A methionine in a loop of the target sat at the center of this binding site, touched by all three CDRs of the starting nanobody. The target was an alkaline proteinase inhibitor/outer membrane lipoprotein Omp19 domain-containing protein from Hyphomicrobiales. No binding measurements were used here, and every structure and outcome was a prediction.

Target sequence: MKTHLRLAGALIAAFAASPAFSAQEPFLPAEKAAAILADGAPWSALAPDGKALKVTLAKDGTGSIRGPMPFALSVSWTVKGDAMCISGKMGTHCLRFRPVPGGLQGWDGDKPDLKFSR

Starting nanobody (VHH): QWQLVESGGGLVQAGGSLRLSCTASGRLTDSYIMGWYRQTAGNEREWVAFILPRGSTEYADSVKGRFTISRDNAKNTVYLQMNSLKPEDTAVYYCARYRRNGVFTFTLPYWGQGTPVTVSS

Folding the sequences together gives this model.
Amino acid sequence: MKTHLRLAGALIAAFAASPAFSAQEPFLPAEKAAAILADGAPWSALAPDGKALKVTLAKDGTGSIRGPMPFALSVSWTVKGDAMCISGKMGTHCLRFRPVPGGLQGWDGDKPDLKFSR
Amino acid sequence: QWQLVESGGGLVQAGGSLRLSCTASGRLTDSYIMGWYRQTAGNEREWVAFILPRGSTEYADSVKGRFTISRDNAKNTVYLQMNSLKPEDTAVYYCARYRRNGVFTFTLPYWGQGTPVTVSS
């Protein structure tokens, strides 16, 4: 009898039986993402359009980005609310981050953006 | 049709000046990055100067202090003022337009047809 269907429990959703269907990791606090990313060593960053960048961010709020322009861009960064914002001559780009295998996935609002990896 | 048309090239003595213009057939906005490249025979195009969306500029080391890039959006025109010209500045000069795709990424450049500059010694 299923009156006690219970639970099937966590509801029927059986979705619990789909580990590969696991939810995305929650967004990191911006300070934690900054501590990971701004360690003074270069990161590979892949943009959604497939273009690759090299991004180096230092603890003192400075940094540089190389690619796709033929010159390196000097940048600064700070934490604003739940985002890490990188600013330079090209403008300001603020991202929230989720952990992924090998690095951090950036998000511009609800859109995937730069993916940092090593 | 979108076009970029360079003008102002020509023959000039070393030490002289030229002002190149690049006029777009459509409206230029601050979201475009505009720049100048140059090319000598047998070589790849090398960048010369860029003007960025907020008006900041970047110059190749070989031209700093001698060349100035500027933009007049009302005239859909980008300029390259070239002073103290040297024979090694001899090249075909190309205007390029990039559209921002993200803050730090851009589309492939749209090229003008080029304007030749010859600097004689």

Numbering is sequential along each chain and follows no antibody scheme. That methionine, target Met90, had Lys89 beside it. The site also took in a nonpolar loop from Pro68 to Phe71, strand residues including Ile65, Ile86 and His93, and the charged Asp49 and Lys51.

Each mutant was ranked against its parent, meaning the best design up to that point. Mutations were always in the nanobody and were carried forward only when the mutant became the new parent.

## Mutant 1: Thr57→Gly and Phe104→Arg

Thr57 in CDR2 only grazed target Lys89, while Phe104 in CDR3 lay against target Ile65, Ile86, Met90 and His93. Predicted binding was much weaker, and no reliable pose emerged. Putting a charge into that largely nonpolar patch was the likely problem, although glycine could also have loosened CDR2.

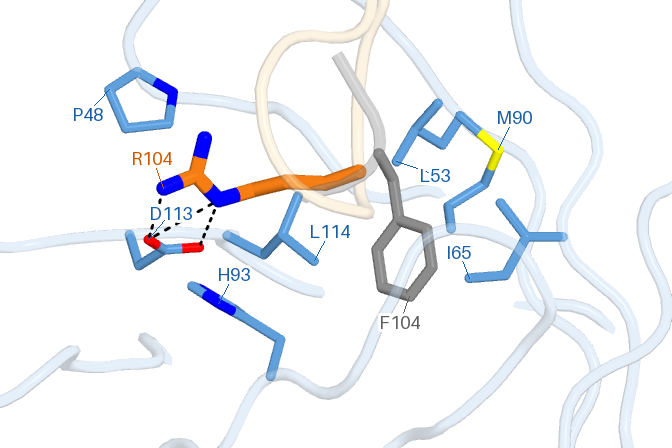
Phe104→Arg near target Ile65, Met90 and His93, with the old side chain in gray, the new one in orange and target residues in blue. Here and below, any dashes link polar atoms that lie close in one sampled model; the text goes by what most predictions agree on, which may be fewer bonds.

## Mutant 2: Glu58→Met and Phe104→Tyr

Glu58 in CDR2 rested on target Phe71 and formed a salt bridge with Lys89, and Phe104 occupied the patch around target Ile65. This mutant was expected to be a weaker binder. It could not be placed with confidence. Methionine could not replace the salt bridge, and a tyrosine hydroxyl may have been costly to bury, but the two effects were not separated.

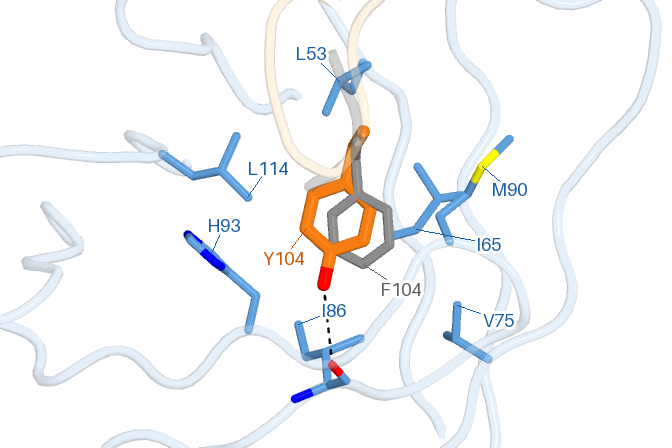
Phe104→Tyr among target Ile65, Val75, Ile86, Met90 and His93.

## Mutant 3: Ser56→Tyr and Thr105→Lys

Ser56 in CDR2 touched target Lys89. Thr105 in CDR3 hydrogen-bonded to target Asp49 and leaned on Lys51 and Leu53. The pair weakened predicted binding and left the pose uncertain. The new lysine may have been repelled by target Lys51, or tyrosine may have been too bulky for the serine's place.

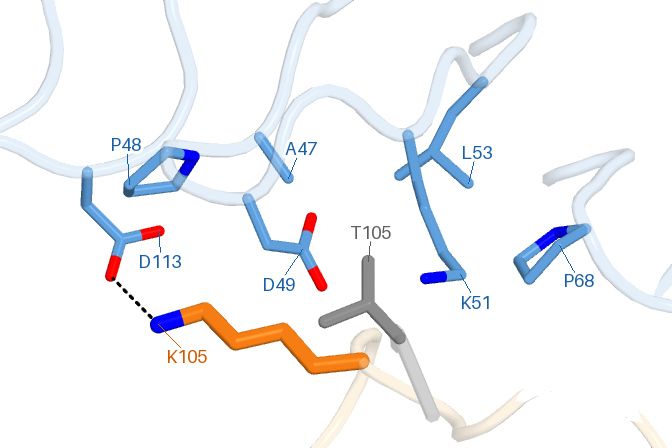
Thr105→Lys beside target Asp49, Lys51 and Leu53.

## Mutant 4: Ser56→Ile and Arg100→His

Ser56 sat against target Lys89, and Arg100 in CDR3 made a hydrogen bond to the backbone of target Met90. Predicted binding came out weaker, with no dependable structure to inspect. A rigid histidine might have missed that backbone, while isoleucine offered nothing polar to the lysine.

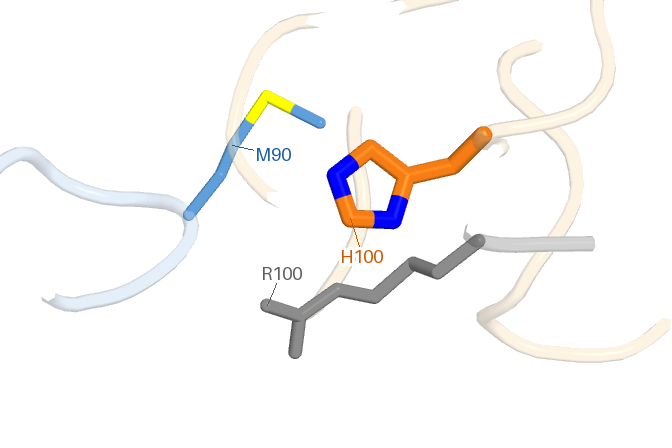
Arg100→His next to target Met90.

## Mutant 5: Asn101→Thr and Phe106→Pro

Both positions were in CDR3. Asn101 hydrogen-bonded to target Asp49, and Phe106 covered target Pro68, Met69 and Met90 while its backbone bonded to Lys51. The result was expected to be a weaker binder, and its contacts were unresolved. Either hydrogen bond could have suffered, as could the packing supplied by the aromatic ring.

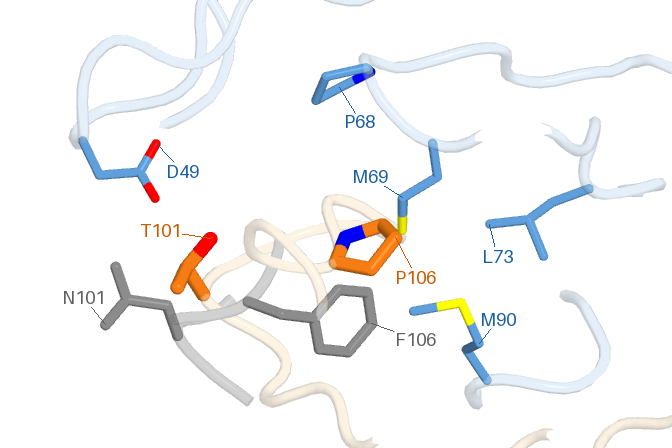
Phe106→Pro and Asn101→Thr with target Asp49, Pro68, Met69 and Met90.

## Mutant 6: Arg100→Gln

Arg100, which bonded to the backbone of target Met90, was changed alone. Predicted binding was stronger, and this mutant became the parent.

Gln100 kept the same hydrogen bond, although binder Thr105 lost its bond to target Asp49. The contacts did not explain the gain. Possibly glutamine did the same job without bringing a positive charge to a site that already held Lys51 and Lys89.

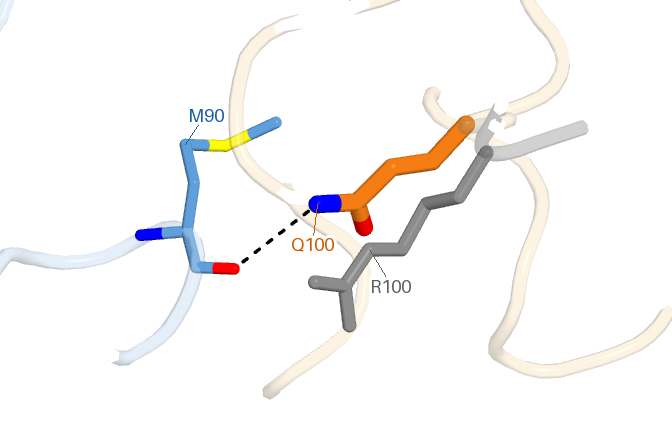
Arg100→Gln next to target Met90.

## Mutant 7: Phe106→Pro

In the new parent, Phe106 still lay across target Pro68, Met69 and Met90 and made its backbone bond to Lys51. With proline as the only change, predicted binding was much weaker. No trustworthy pose was found. Proline lacks a backbone NH and restricts the chain, which CDR3 apparently could not accommodate in this sequence background.

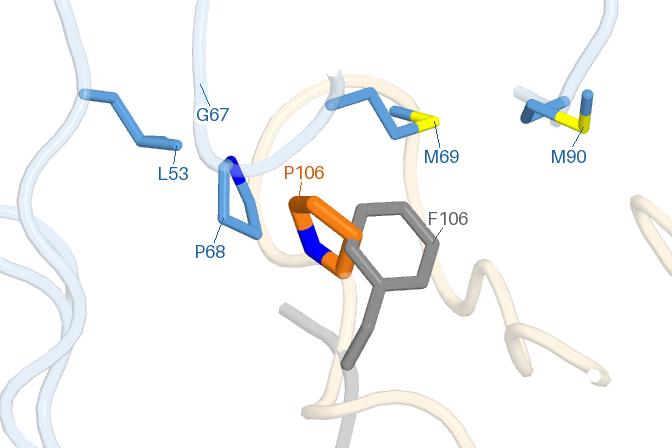
Phe106→Pro facing target Pro68, Met69 and Met90.

## Mutant 8: Ser56→Ala and Gln100→Arg

Ser56 contacted target Lys89, and Gln100 held the backbone of target Met90. This combination was expected to bind more weakly than the parent.

Both replacements kept those contacts. Binder Thr105 regained its bond to target Asp49, while binder Tyr98 came off target Met69. The return of arginine probably accounted for at least some of the drop, since it undid mutant 6.

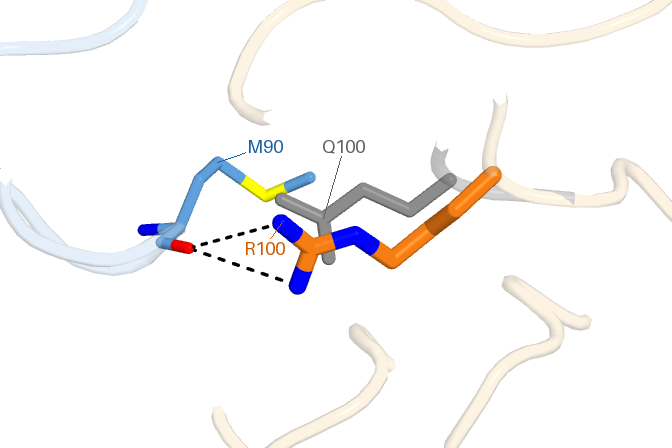
Gln100→Arg beside target Met90.

## Mutant 9: Phe50→Asp and Thr57→Ile

Phe50 in CDR2 spanned target Met69, Pro70 and Phe71, and in this parent the Thr57 backbone hydrogen-bonded to target Lys89. Predicted binding was weaker.

The nanobody adopted a different pose, in which Asp50 formed a salt bridge with target Lys89 and Ile57 had no consistent contact. The new ion pair seemingly did not make up for losing aromatic cover over the nonpolar loop.

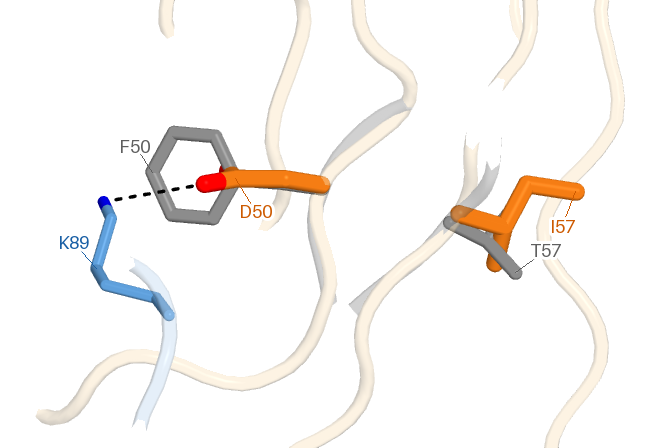
Phe50→Asp and Thr57→Ile with target Lys89, the old binder superimposed on the new pose.

## Mutant 10: Ser56→Leu and Glu58→Phe

Both original residues met target Lys89, Ser56 by packing and Glu58 through a salt bridge, and Glu58 also touched target Phe71. The mutant was expected to be a much weaker binder. No clear pose resulted, but two hydrophobic replacements would plausibly have left the lysine's charge without a partner.

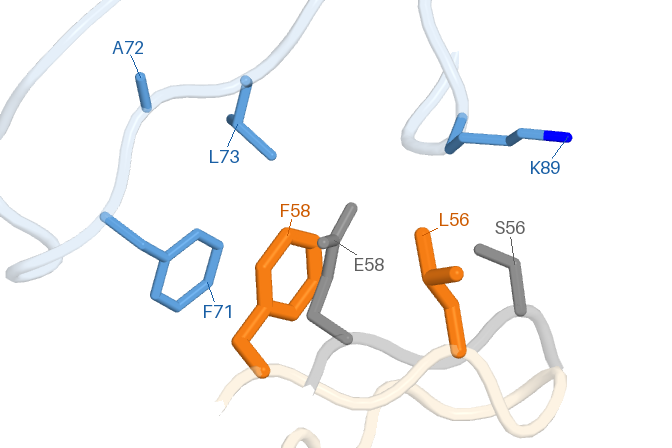
Glu58→Phe and Ser56→Leu around target Phe71 and Lys89.

## Mutant 11: Phe106→Pro and Pro109→Asp

Phe106 contacted target Pro68, Met69, Met90 and, through its backbone, Lys51. Pro109, further along CDR3, had no regular contact with the target. Together the mutations gave stronger predicted binding, and both were carried forward with Gln100.

Pro106 kept the three packing partners but lost the backbone bond, and binder Thr107 now bonded to target Lys51. Binder Phe104 and Thr105 picked up target Leu73 and Leu53, respectively, while binder Ile33 and Pro53 left target Met90.

Only Asp109 distinguished this from mutant 7, so it made the difference despite having no stable contact of its own. It may have freed the loop to accept proline at 106, or added favorable negative charge.

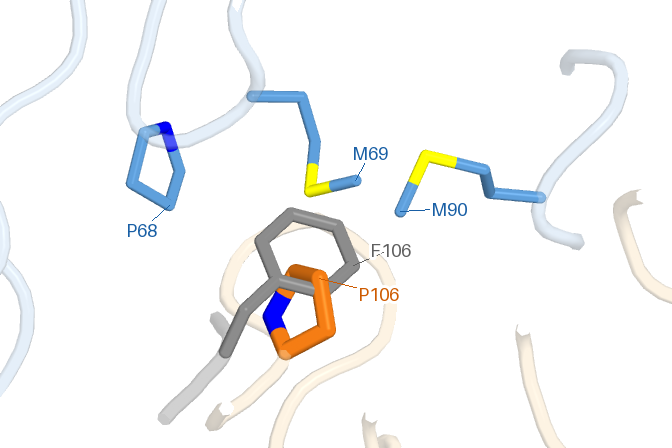
Phe106→Pro against target Pro68, Met69 and Met90.

## Mutant 12: Ser56→Arg and Pro106→Leu

Ser56 adjoined target Lys89, and Pro106 nestled against target Pro68, Met69 and Met90. Predicted binding became much weaker.

Arg56 still touched the lysine, bringing like charges together. Leu106 lost target Pro68, and binder Thr107 lost its bond to Lys51. Either change could have been costly, and new contacts from binder Gln100 to Met90 and Thr105 to Asp49 evidently did not compensate.

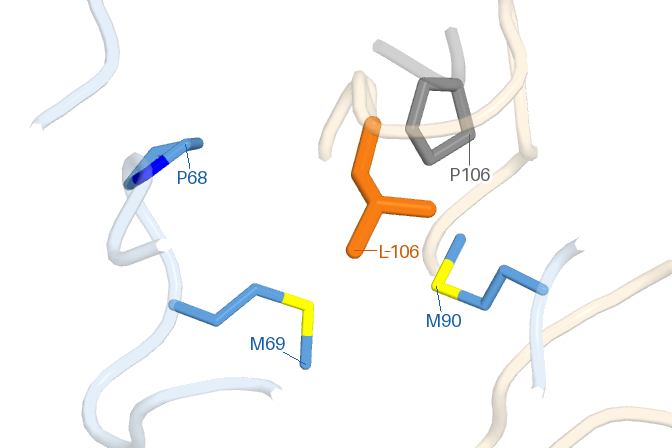
Pro106→Leu with target Pro68, Met69 and Met90.

## Mutant 13: Pro53→Tyr and Pro106→Arg

Pro53 in CDR2 made no lasting contact in this parent, whereas Pro106 met target Pro68, Met69 and Met90. A much weaker binder was predicted.

Tyr53 stayed off the target, and Arg106 kept only Met69 and Met90. Binder Thr107 and Leu52 lost target Lys51 and Phe71, respectively, though binder Ile33 regained Met90. Added positive charge or the removal of two loop-stiffening prolines might have been responsible.

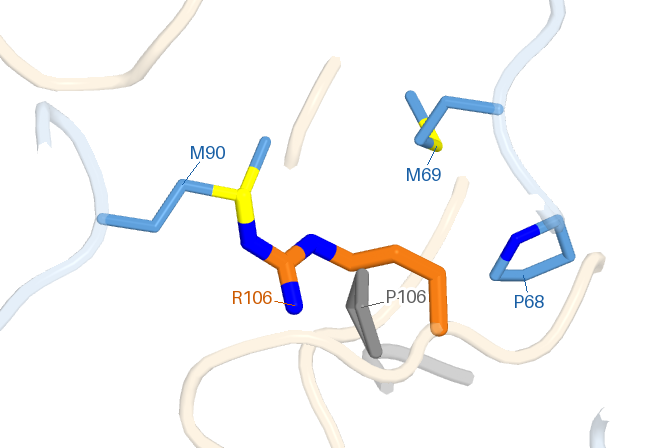
Pro106→Arg with target Pro68, Met69 and Met90.

## Mutant 14: Thr57→Gln and Val103→Trp

Thr57 just brushed target Lys89, and Val103 in CDR3 lay along target Gly91, Thr92 and His93. Predicted binding was weaker than the parent's.

Gln57 remained marginal. Trp103 reached target Ile65, His93, Leu95, Asp113 and Leu114, with a hydrogen bond to Asp113. However, binder Gln100 lost its bond to Met90 and binder Pro106 lost Pro68, suggesting that the large ring made its contacts by displacing the rest of CDR3.

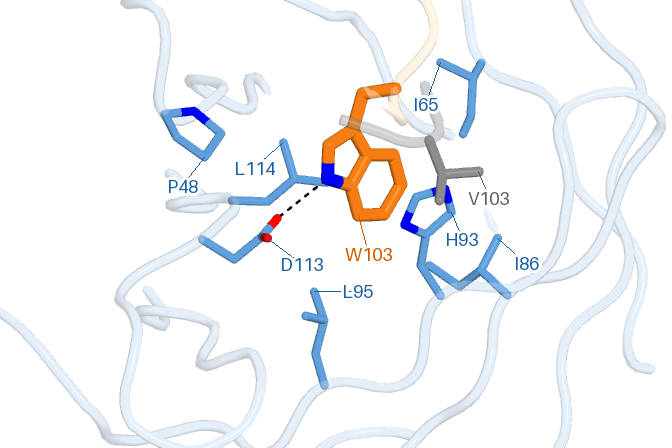
Val103→Trp among target Ile65, His93, Leu95, Asp113 and Leu114.

## Mutant 15: Phe50→Glu and Tyr98→Ser

Phe50 covered target Met69, Pro70 and Phe71, and Tyr98 in CDR3 also pressed on Met69. This mutant was expected to be a much weaker binder, and it gave no convincing pose. Removing both rings probably stripped away much of the hydrophobic surface facing that loop.

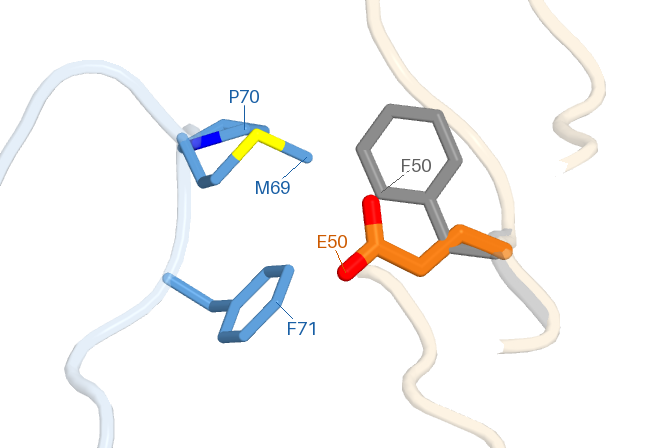
Phe50→Glu near target Met69, Pro70 and Phe71, with the mutant overlaid on the earlier design's pose.

## Mutant 16: Ser56→Glu and Pro106→Met

Ser56 bordered target Lys89, while Pro106 sat on target Pro68, Met69 and Met90. Predicted binding was stronger, making this the parent.

Glu56 packed against the lysine without a modelled salt bridge, and Met106 kept Pro68 and Met69. Binder Gln100 gained packing on target Met90, and binder Asn101 and Thr105 added contacts to target Asp49. Binder Leu52, Tyr98 and Thr107 lost Phe71, Met69 and Lys51, respectively. Attraction between Glu56 and Lys89 was a plausible contributor, but neither mutation was tested alone.

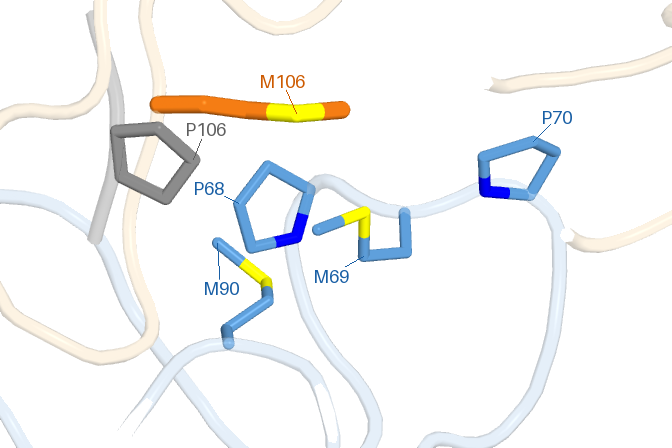
Pro106→Met beside target Pro68, Met69, Pro70 and Met90.

## Mutant 17: Tyr32→Asp and Met106→Pro

Tyr32 in CDR1 had no persistent target contact, and Met106 touched target Pro68 and Met69. The mutant was expected to be a stronger binder, and both mutations were kept.

Asp32 did not engage the target either. Pro106 added target Met90, as did binder Ile33 and Leu52, and Leu52 also recovered Phe71. Binder Gln100, Asn101 and Phe104 gave up packing on Met90, Asp49 and Leu73, respectively. A stiffer CDR3, a more negative binder or both could have helped.

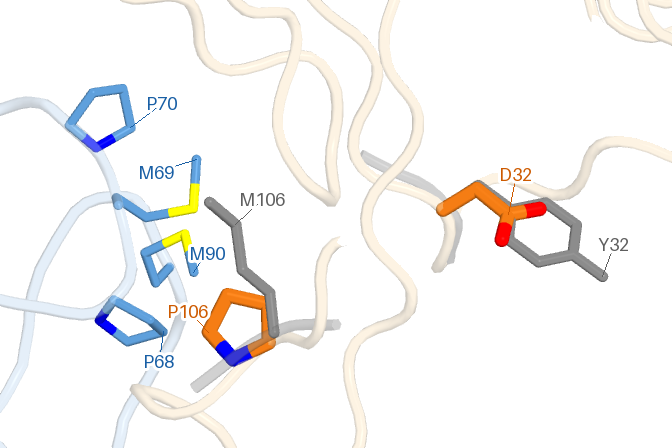
Met106→Pro and Tyr32→Asp with target Pro68, Met69, Pro70 and Met90.

## The best design and what the predictions favored

Mutant 17 ranked best overall, with a confidently modelled interface and much stronger predicted binding than the start. It differed from the start by Tyr32→Asp, Ser56→Glu, Arg100→Gln, Phe106→Pro and Pro109→Asp.

Final sequence: QWQLVESGGGLVQAGGSLRLSCTASGRLTDSDIMGWYRQTAGNEREWVAFILPRGETEYADSVKGRFTISRDNAKNTVYLQMNSLKPEDTAVYYCARYRQNGVFTPTLDYWGQGTPVTVSS

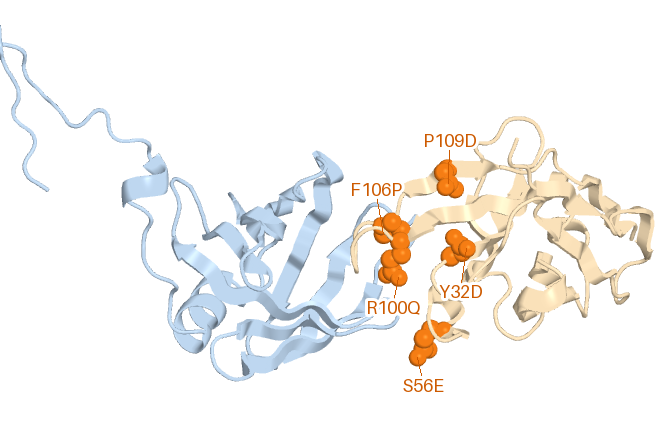
The whole final complex, with the target in pale blue, the binder in pale orange and side chains that differ from the start as orange spheres.

The predictions favored hydrophobic cover on two parts of the target. Binder Phe104 sat among target Ile65, Val75, Ile86, Met90 and His93, with a compact Val103 alongside. Binder Tyr37, Trp47, Phe50, Leu52 and Tyr98 covered the stretch from target Met69 to Phe71. Every mutant that replaced Phe50 or Phe104 fared worse, although each carried a second mutation.

Around that core, acidic or neutral polar residues were preferred: Glu56 and Glu58 at target Lys89, Gln100 at the Met90 backbone, Asn101 at Asp49 and Thr107 at Lys51. Binder position 106 did best with a nonpolar side chain that reached target Pro68, and proline succeeded there only in the company of Asp109.

The predictions argued against charged residues in the hydrophobic core, bulky hydrophobic ones around target Lys89, and a large ring at binder position 103. Most consistently, they disfavored added positive charge: every mutant that introduced arginine or lysine, always alongside another change, was expected to be a weaker binder.